# Side-chain substitutions in a nanobody against a DUF2513 protein

The target is a DUF2513 domain-containing protein from Chloroflexota.

Target sequence: MKGPLDHPEARLLLAGLARGGRLRDARDLEGVKRVTFELDGEARAVSPEAVAALVAAGLIDSNKKFPSATYWLTEAGKRAAAARALPRQGPLNTD

Starting nanobody, numbered sequentially along the chain: DVQLVESGGGLVQPGGSLRLSCAASGRTFSTYAMGWFRQAPGKEREFVVAINHRGSTKDAVSLEGRFTISRDNAKNTVYLQINSLRPEDTAVYYCASSSIGGVKSLSDENLYIYWGQGTLVTVSS

Folding the sequences together gives this model.
């Protein structure tokens, strides 16, 4: 039961990407991967684990460039973001 | 990682005022945006007002500026001041937090990760 929709940050990234946010990774001089999400002119670091979960589930894909890559919603990701059935994190645990 | 607890709800008369509080626990919330939403009986949850980490605010135009948000990062608390209360303001009010987005997107409830349990406001003559 550890799908990407059980990961709160992954749900947030889907919603943000659907609103036109930009998700990018890059590697610093030590080769450390850093993932940044930008929406409405505000950029934030995001969990690489959340990004990996979305990729593994086929909800986002990337241009696979080095040393930086840009991510976008797949068709499945667009459907997942549009469903509004995405569970909210909180006291409710609905299957 | 953030727990949110609303307080301050209750019964008030039309035309009155009420101040709700939302206390955050866990890690420092000074880098999060905070929002208030409400859900009246039989209706969908709707956006009320939000404040980003820089202090910029957005409110729902239909509420005519009667709802003001503020934050006190030293106390990890956000407030909702409700003025000129009307019976249609009767609802459960929810506090929520988001780690992304600028103020323009904060009316979208899907951008909020953590939610409180809600506090009931009843406006009755």
């Amino acid at each position: 039961m550890k799908g990407p929709l059980d990961h709160p940050e992954a749900r947030l990234l889907l919603a943000g990407l659907a609103r036109g946010g930009r998700l990018r990774d890059a590697r610093d001089l030590e080769g450390v991967k850093r993932v940044t999400f930008e929406l409405d002119g505000e950029a934030r670091a995001v969990s690489p684990e959340a990004v990996a979960a979305l990729v593994a589930a086929g909800l986002i894909d990337s241009n696979k460039k080095f040393p930086s890559a840009t991510y976008w919603l797949t068709e499945a990701g667009k459907r997942a973001a549009a469903a509004r059935a995405l569970p909210r994190q909180g006291p409710l645990n609905t299957d | 990682d953030v727990q949110l607890v609303e307080s301050g709800g209750g019964l008030v008369q039309p035309g009155g005022s009420l101040r709700l509080s939302c206390a955050a626990s866990g890690r420092t919330f000074s880098t999060y945006a905070m929002g208030w939403f409400r859900q009246a009986p039989g209706k969908e949850r709707e956006f009320v007002v939000a404040i980003n980490h820089r202090g910029s605010t957005k409110d729902a135009v239909s509420l005519e500026g009667r709802f003001t948000i503020s934050r006190d990062n030293a106390k990890n608390t956000v407030y909702l001041q409700i003025n000129s209360l009307r019976p249609e303001d009767t609802a459960v009010y929810y506090c929520a937090s988001s780690s992304i987005g600028g103020v323009k997107s904060l009316s979208d409830e899907n951008l909020y990760i953590y939610w409180g349990q809600g506090t009931l406001v009843t406006v009755s003559s």

All structures and binding effects described here come from computation, not measurement.

1. The first variant changes the nanobody's CDR3, with S to G at position 98 and L to Y at position 111. It is predicted to bind far worse than the starting design, which remains the parent. S98 only grazes target L12, whereas L111 rests on the target's helical L12 and A15. Tyrosine may be too bulky there, but no reliable complex emerges to show it.

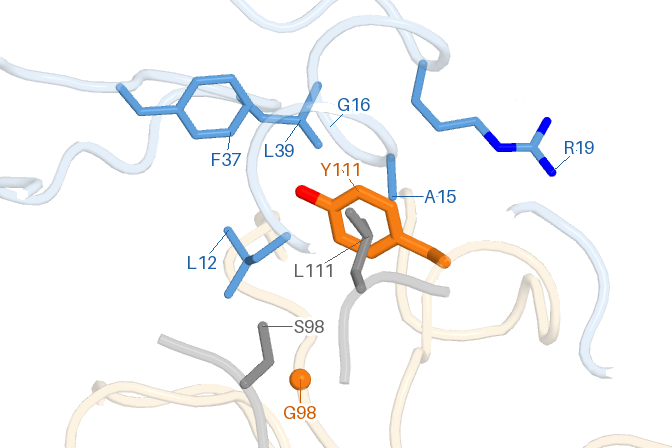
S to G at position 98 and L to Y at position 111 near target L12 and A15, with old side chains gray, new ones orange and target residues blue. These views use one predicted model apiece and draw its polar contacts as dashes; the discussion ignores those that don't recur across predictions.

2. With S to G at position 99 and G to T at position 101, both in CDR3, predicted binding is far worse. In the parent, the S99 backbone hydrogen-bonds to target R44, and G101 brushes target L39 and E42. The variant cannot be placed confidently; shifting the flexible glycine along the loop may alter its shape.

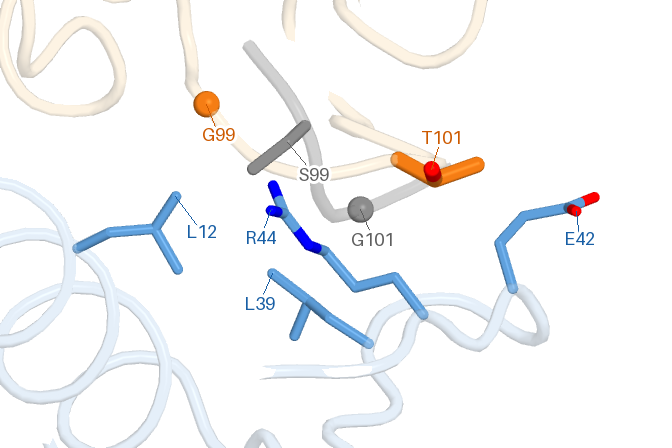
S to G at position 99 and G to T at position 101, with target L39, E42 and R44.

3. Three CDR3 substitutions come together: N to T at position 110, Y to L at position 112 and Y to F at position 114. The variant is predicted to bind far worse and has no dependable pose. The original residues touch the target lightly or not at all, so their contacts do not explain the loss.

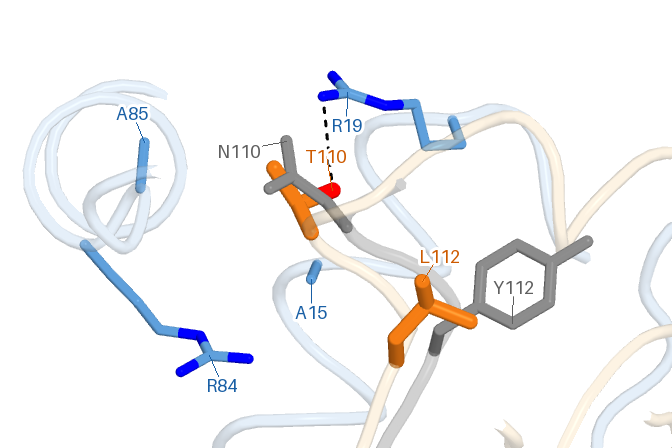
N to T at position 110 and Y to L at position 112, with target A15, R84 and A85.

4. Combining R to G at position 54 in CDR2 with S to D at position 105 in CDR3 gives worse predicted binding. The parent's R54 forms a salt bridge with target E42, and S105 hydrogen-bonds to target R19 and D40. The new pose is uncertain, but glycine cannot keep the bridge, and aspartate could repel D40.

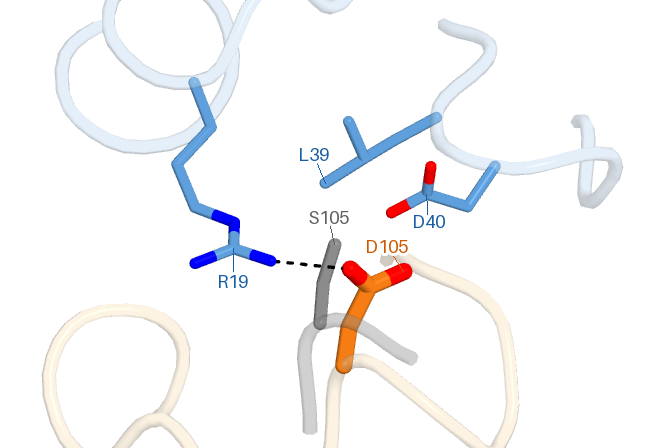
S to D at position 105, with target R19, L39 and D40.

5. This variant has S to R at position 99, G to S at position 102 and Y to S at position 114. It is predicted to bind about as well as the parent, which is retained. R99 keeps the backbone bond to target R44, adding a salt bridge to target E9 and a hydrogen bond to the target's A45 backbone. S102 bonds to target D40 but gives up glycine's backbone bond to target L39, and position 114 still makes no steady contact. Binder I100 loses its packing on target R44, and S105 its backbone bond to D40, so gains and losses seem to cancel.

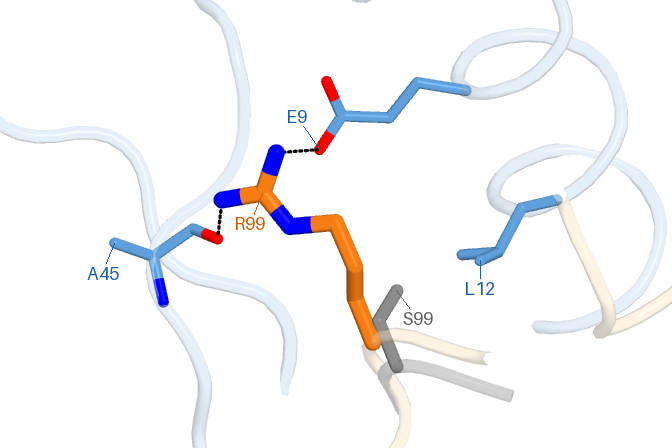
S to R at position 99, with target E9, L12 and A45.

6. The substitutions N to Y at position 52 in CDR2, I to T at position 113 and Y to T at position 114 are predicted to make binding worse. Of the three parent residues, only I113 packs firmly, against target L12. The smaller, polar threonine may cover that leucine poorly, though the complex is too uncertain to tell.

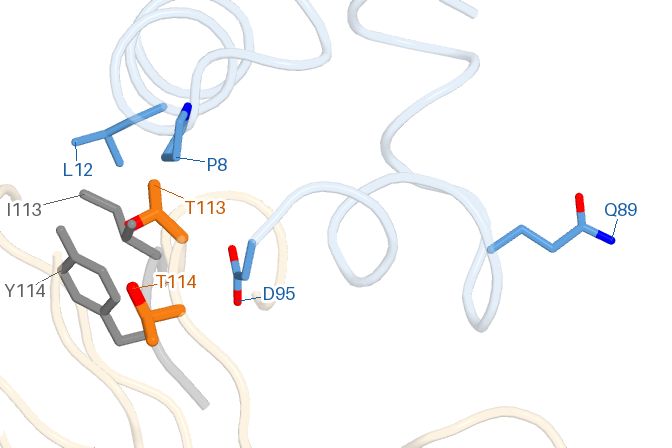
I to T at position 113 and Y to T at position 114, with target P8 and L12.

7. After G to P at position 102 and D to E at position 108, the nanobody is predicted to bind far worse, with no clear placement. G102 makes a backbone-to-backbone hydrogen bond with target L39, and D108 a salt bridge with target R19. Glutamate preserves the charge, whereas proline restricts the loop and lacks an amide hydrogen, making it the likelier, though unproven, cause.

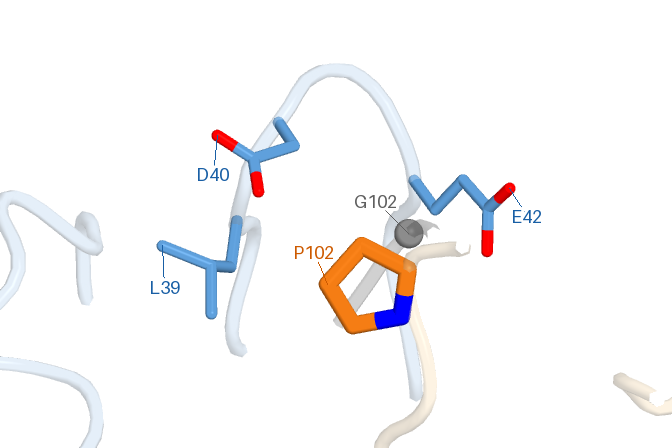
G to P at position 102, with target L39, D40 and E42.

8. Next, H to S at position 53 is paired with I to F at position 100. Predicted binding is worse. The parent's H53 packs on target E42 and hydrogen-bonds to R44, while I100 nestles against target L12, F37 and R44. Serine may be too short or phenylalanine too large; no trustworthy pose distinguishes the two.

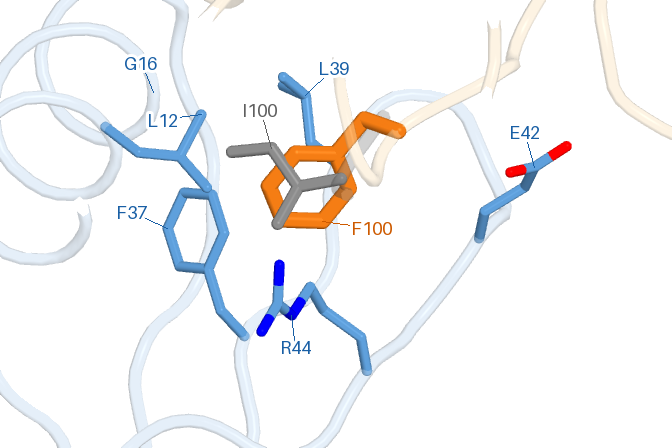
I to F at position 100, with target L12, F37, L39 and R44.

9. A variant with G to F at position 101, D to Y at position 108 and N to L at position 110 is predicted to bind better and becomes the parent. F101 lies on the target's strand residues E42 and R44, where glycine offered little. Y108 gives up the salt bridge but still packs on target R19. L110 turns a glancing contact into packing on the target's helical R84 and A85. Elsewhere, binder I100 moves from target R44 to L39, G102 loses its backbone bond, and L111 leaves target L12. Long charged side chains have nonpolar stretches, and covering them plausibly outweighs these losses, although no single substitution can be credited.

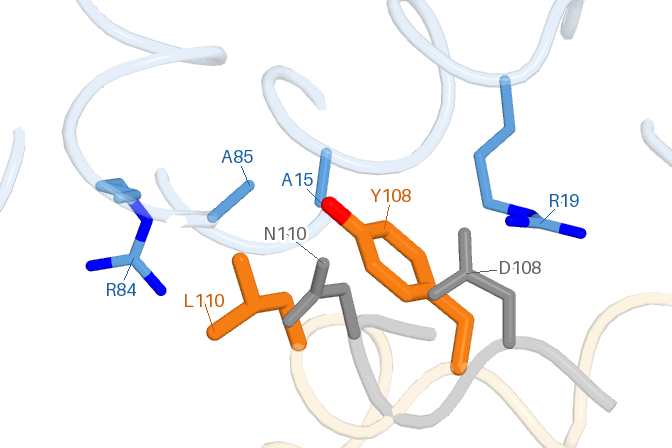
D to Y at position 108 and N to L at position 110, with target R19, R84 and A85.

10. Introducing V to F at position 103 and L to I at position 110 leaves the nanobody predicted to bind far worse. The parent's V103 only skims target D40, while L110 sits on target R84 and A85. With no credible pose, either the added ring or isoleucine's branching near the backbone could be responsible.

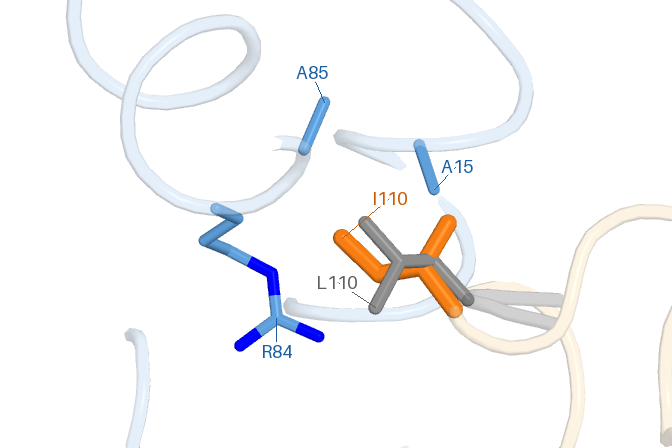
L to I at position 110, overlaid on the parent's pose, with target R84 and A85.

11. For K to R at position 104 with S to G at position 105, the prediction is far worse binding. Both parent residues engage the target's loop residue D40, K104 by packing and S105 by side-chain and backbone hydrogen bonds. The variant's position is unresolved, but glycine necessarily removes the hydroxyl, which also reaches target R19.

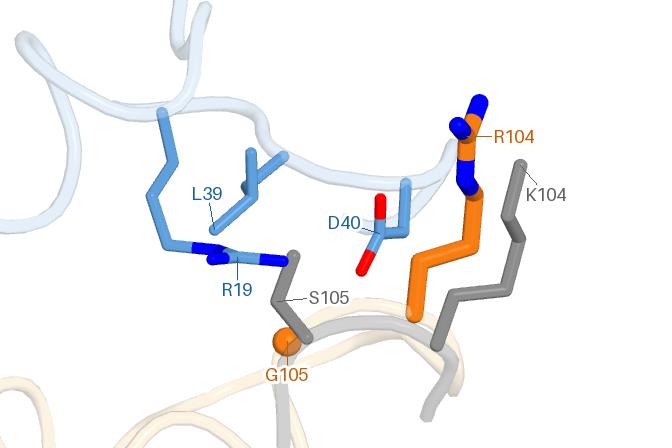
K to R at position 104 and S to G at position 105, overlaid on the parent's pose, with target R19, L39 and D40.

12. The pair I to P at position 100 and L to P at position 110 is predicted to bind far worse, and no convincing complex forms. I100 normally contacts target L12, F37 and L39, and L110 target R84 and A85. Two prolines probably both reduce this packing and distort CDR3.

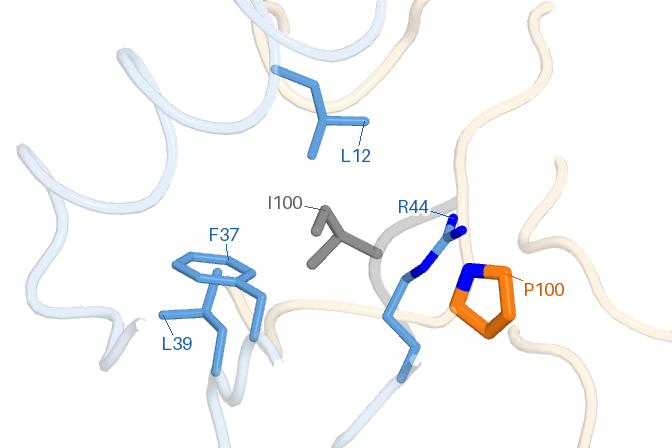
I to P at position 100, overlaid on the parent's pose, with target L12, F37 and L39.

13. Here the substitutions are V to I at position 103, Y to I at position 108 and I to P at position 113. Binding is predicted to be far worse, with the pose in doubt. Beyond V103's light touch on target D40, the changes remove the ring on target R19 and the isoleucine on target P8 and L12. Either loss could matter.

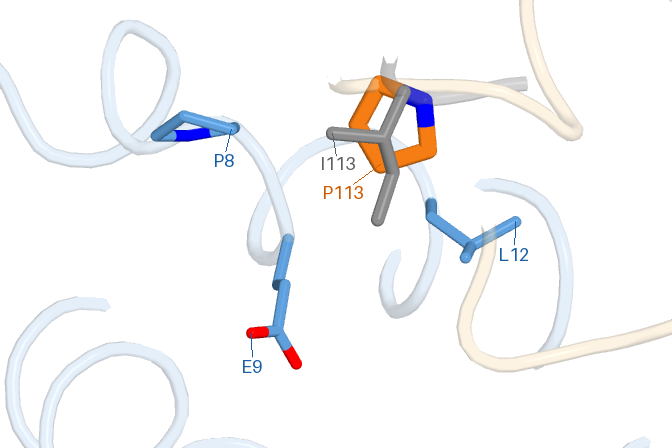
I to P at position 113, with target P8, E9 and L12.

14. With H to Y at position 53 and I to M at position 113, the variant is predicted to bind far better and is carried forward. Y53, like the histidine in its parent, only brushes target E42. M113 keeps isoleucine's contacts with target P8 and L12 and also reaches E9. Binder L111 gains packing on target L12 and L39, and Y114 on target P8, while I100 loses target F37. The long, flexible methionine may help CDR3 settle along the helix, though its effect is not separated from that of Y53.

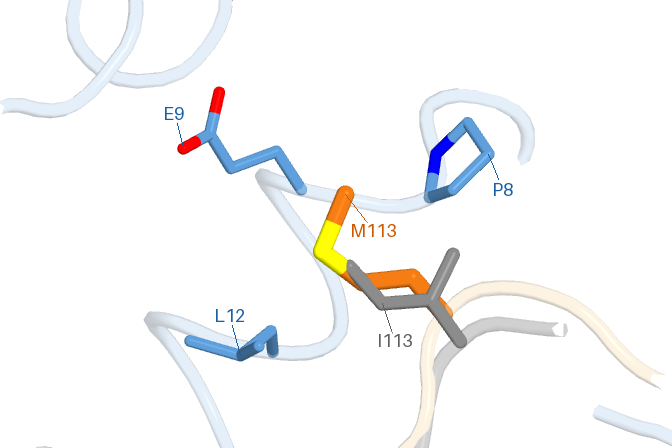
I to M at position 113, with target P8, E9 and L12.

15. Making T to Y at position 31 in CDR1, Y to L at position 53 and S to Y at position 105 gives far worse predicted binding. Positions 31 and 53 lose their faint contacts with target R44 and E42. Y105 packs on target R19, L39 and D40 but lacks serine's hydrogen bonds to D40. Binder L110 also loses target A85, and L111 target L39, suggesting that the large ring displaces its neighbors.

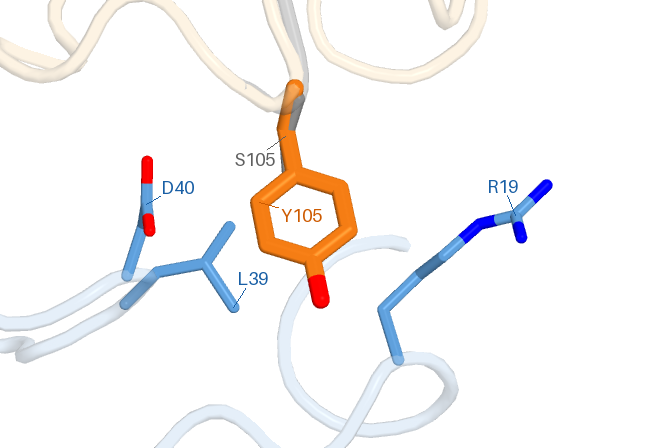
S to Y at position 105, with target R19, L39 and D40.

16. The variant carrying K to D at position 104, L to I at position 111 and M to I at position 113 is predicted to bind far worse. D104 keeps the backbone bond to target D40 but brings a like charge beside it. I111 barely reaches the helix, where leucine packed on target L12 and A15 as well as the strand's L39. I113 loses target E9, and Y114 leaves target P8. New contacts from S105 to target R19 and Y108 to target A15 apparently cannot offset the repulsion and looser packing.

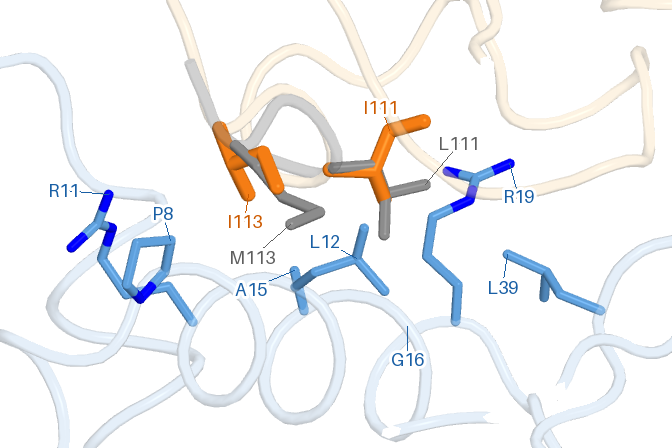
L to I at position 111 and M to I at position 113, with target P8, L12, A15 and L39.

17. When S to R at position 98 accompanies Y to I at position 108, predicted binding is far worse and no pose is reliable. Arginine may not fit where serine grazed target L12, and isoleucine lacks the flat face that tyrosine presents to target R19. Both variants with I108 fare badly, but neither isolates it.

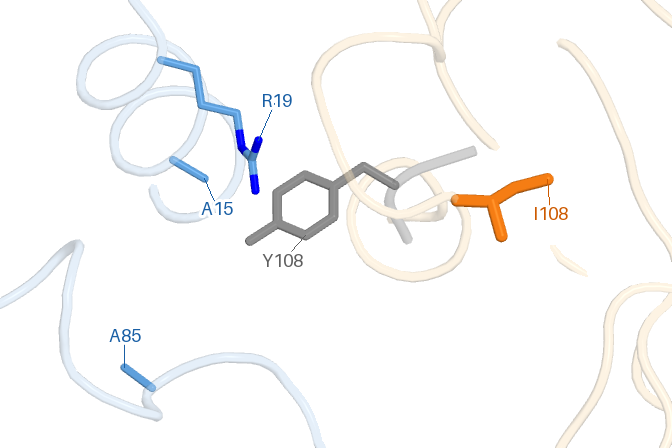
Y to I at position 108, with target A15, R19 and A85.

18. The substitutions F to W at position 101, L to Y at position 110 and M to I at position 113 yield a variant predicted to bind far worse. They alter three packing sites: F101 on target E42, A43 and R44, L110 on target R84 and A85, and M113 on target P8, E9 and L12. Larger rings may crowd the first two, but the uncertain complex leaves this open.

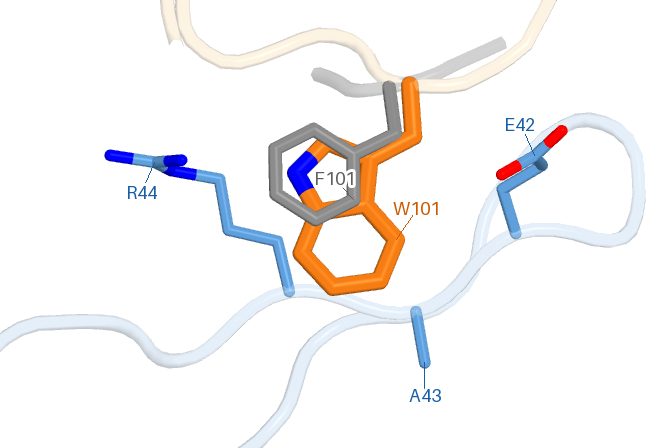
F to W at position 101, overlaid on the parent's pose, with target E42, A43 and R44.

The best design is variant 14, which differs from the start at Y53, F101, Y108, L110 and M113. It is predicted to bind far better than the starting nanobody, with moderate confidence in the modelled interface.

Final sequence: DVQLVESGGGLVQPGGSLRLSCAASGRTFSTYAMGWFRQAPGKEREFVVAINYRGSTKDAVSLEGRFTISRDNAKNTVYLQINSLRPEDTAVYYCASSSIFGVKSLSYELLYMYWGQGTLVTVSS

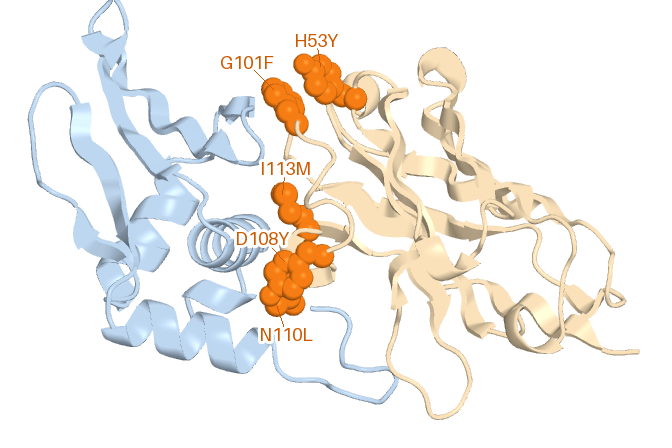
The final complex, with the target pale blue, the nanobody pale orange and the side chains that differ from the start as orange spheres.

Against this target, the predictions favor a CDR3 that combines close nonpolar packing with a few polar anchors. Binder I100, L111 and M113 cover target L12 and the nearby P8, E9, A15 and L39. F101 lies on the target's E42 to R44 strand, Y108 presents a ring to target R19, and L110 covers target R84 and A85. The polar anchors are the small hydroxyl of S105 and the backbones of K104 and S105 at target D40, the S99 backbone at target R44, and the salt bridge from R54 to target E42.

The predictions disfavor acidic residues at binder positions 104 and 105, prolines at the CDR3 positions tried, isoleucine at 108, 110, 111 or 113, and bulkier rings at 100, 105, 110 or 111, as well as tryptophan at 101. Because every variant changes several residues at once, these preferences are inferences from combinations.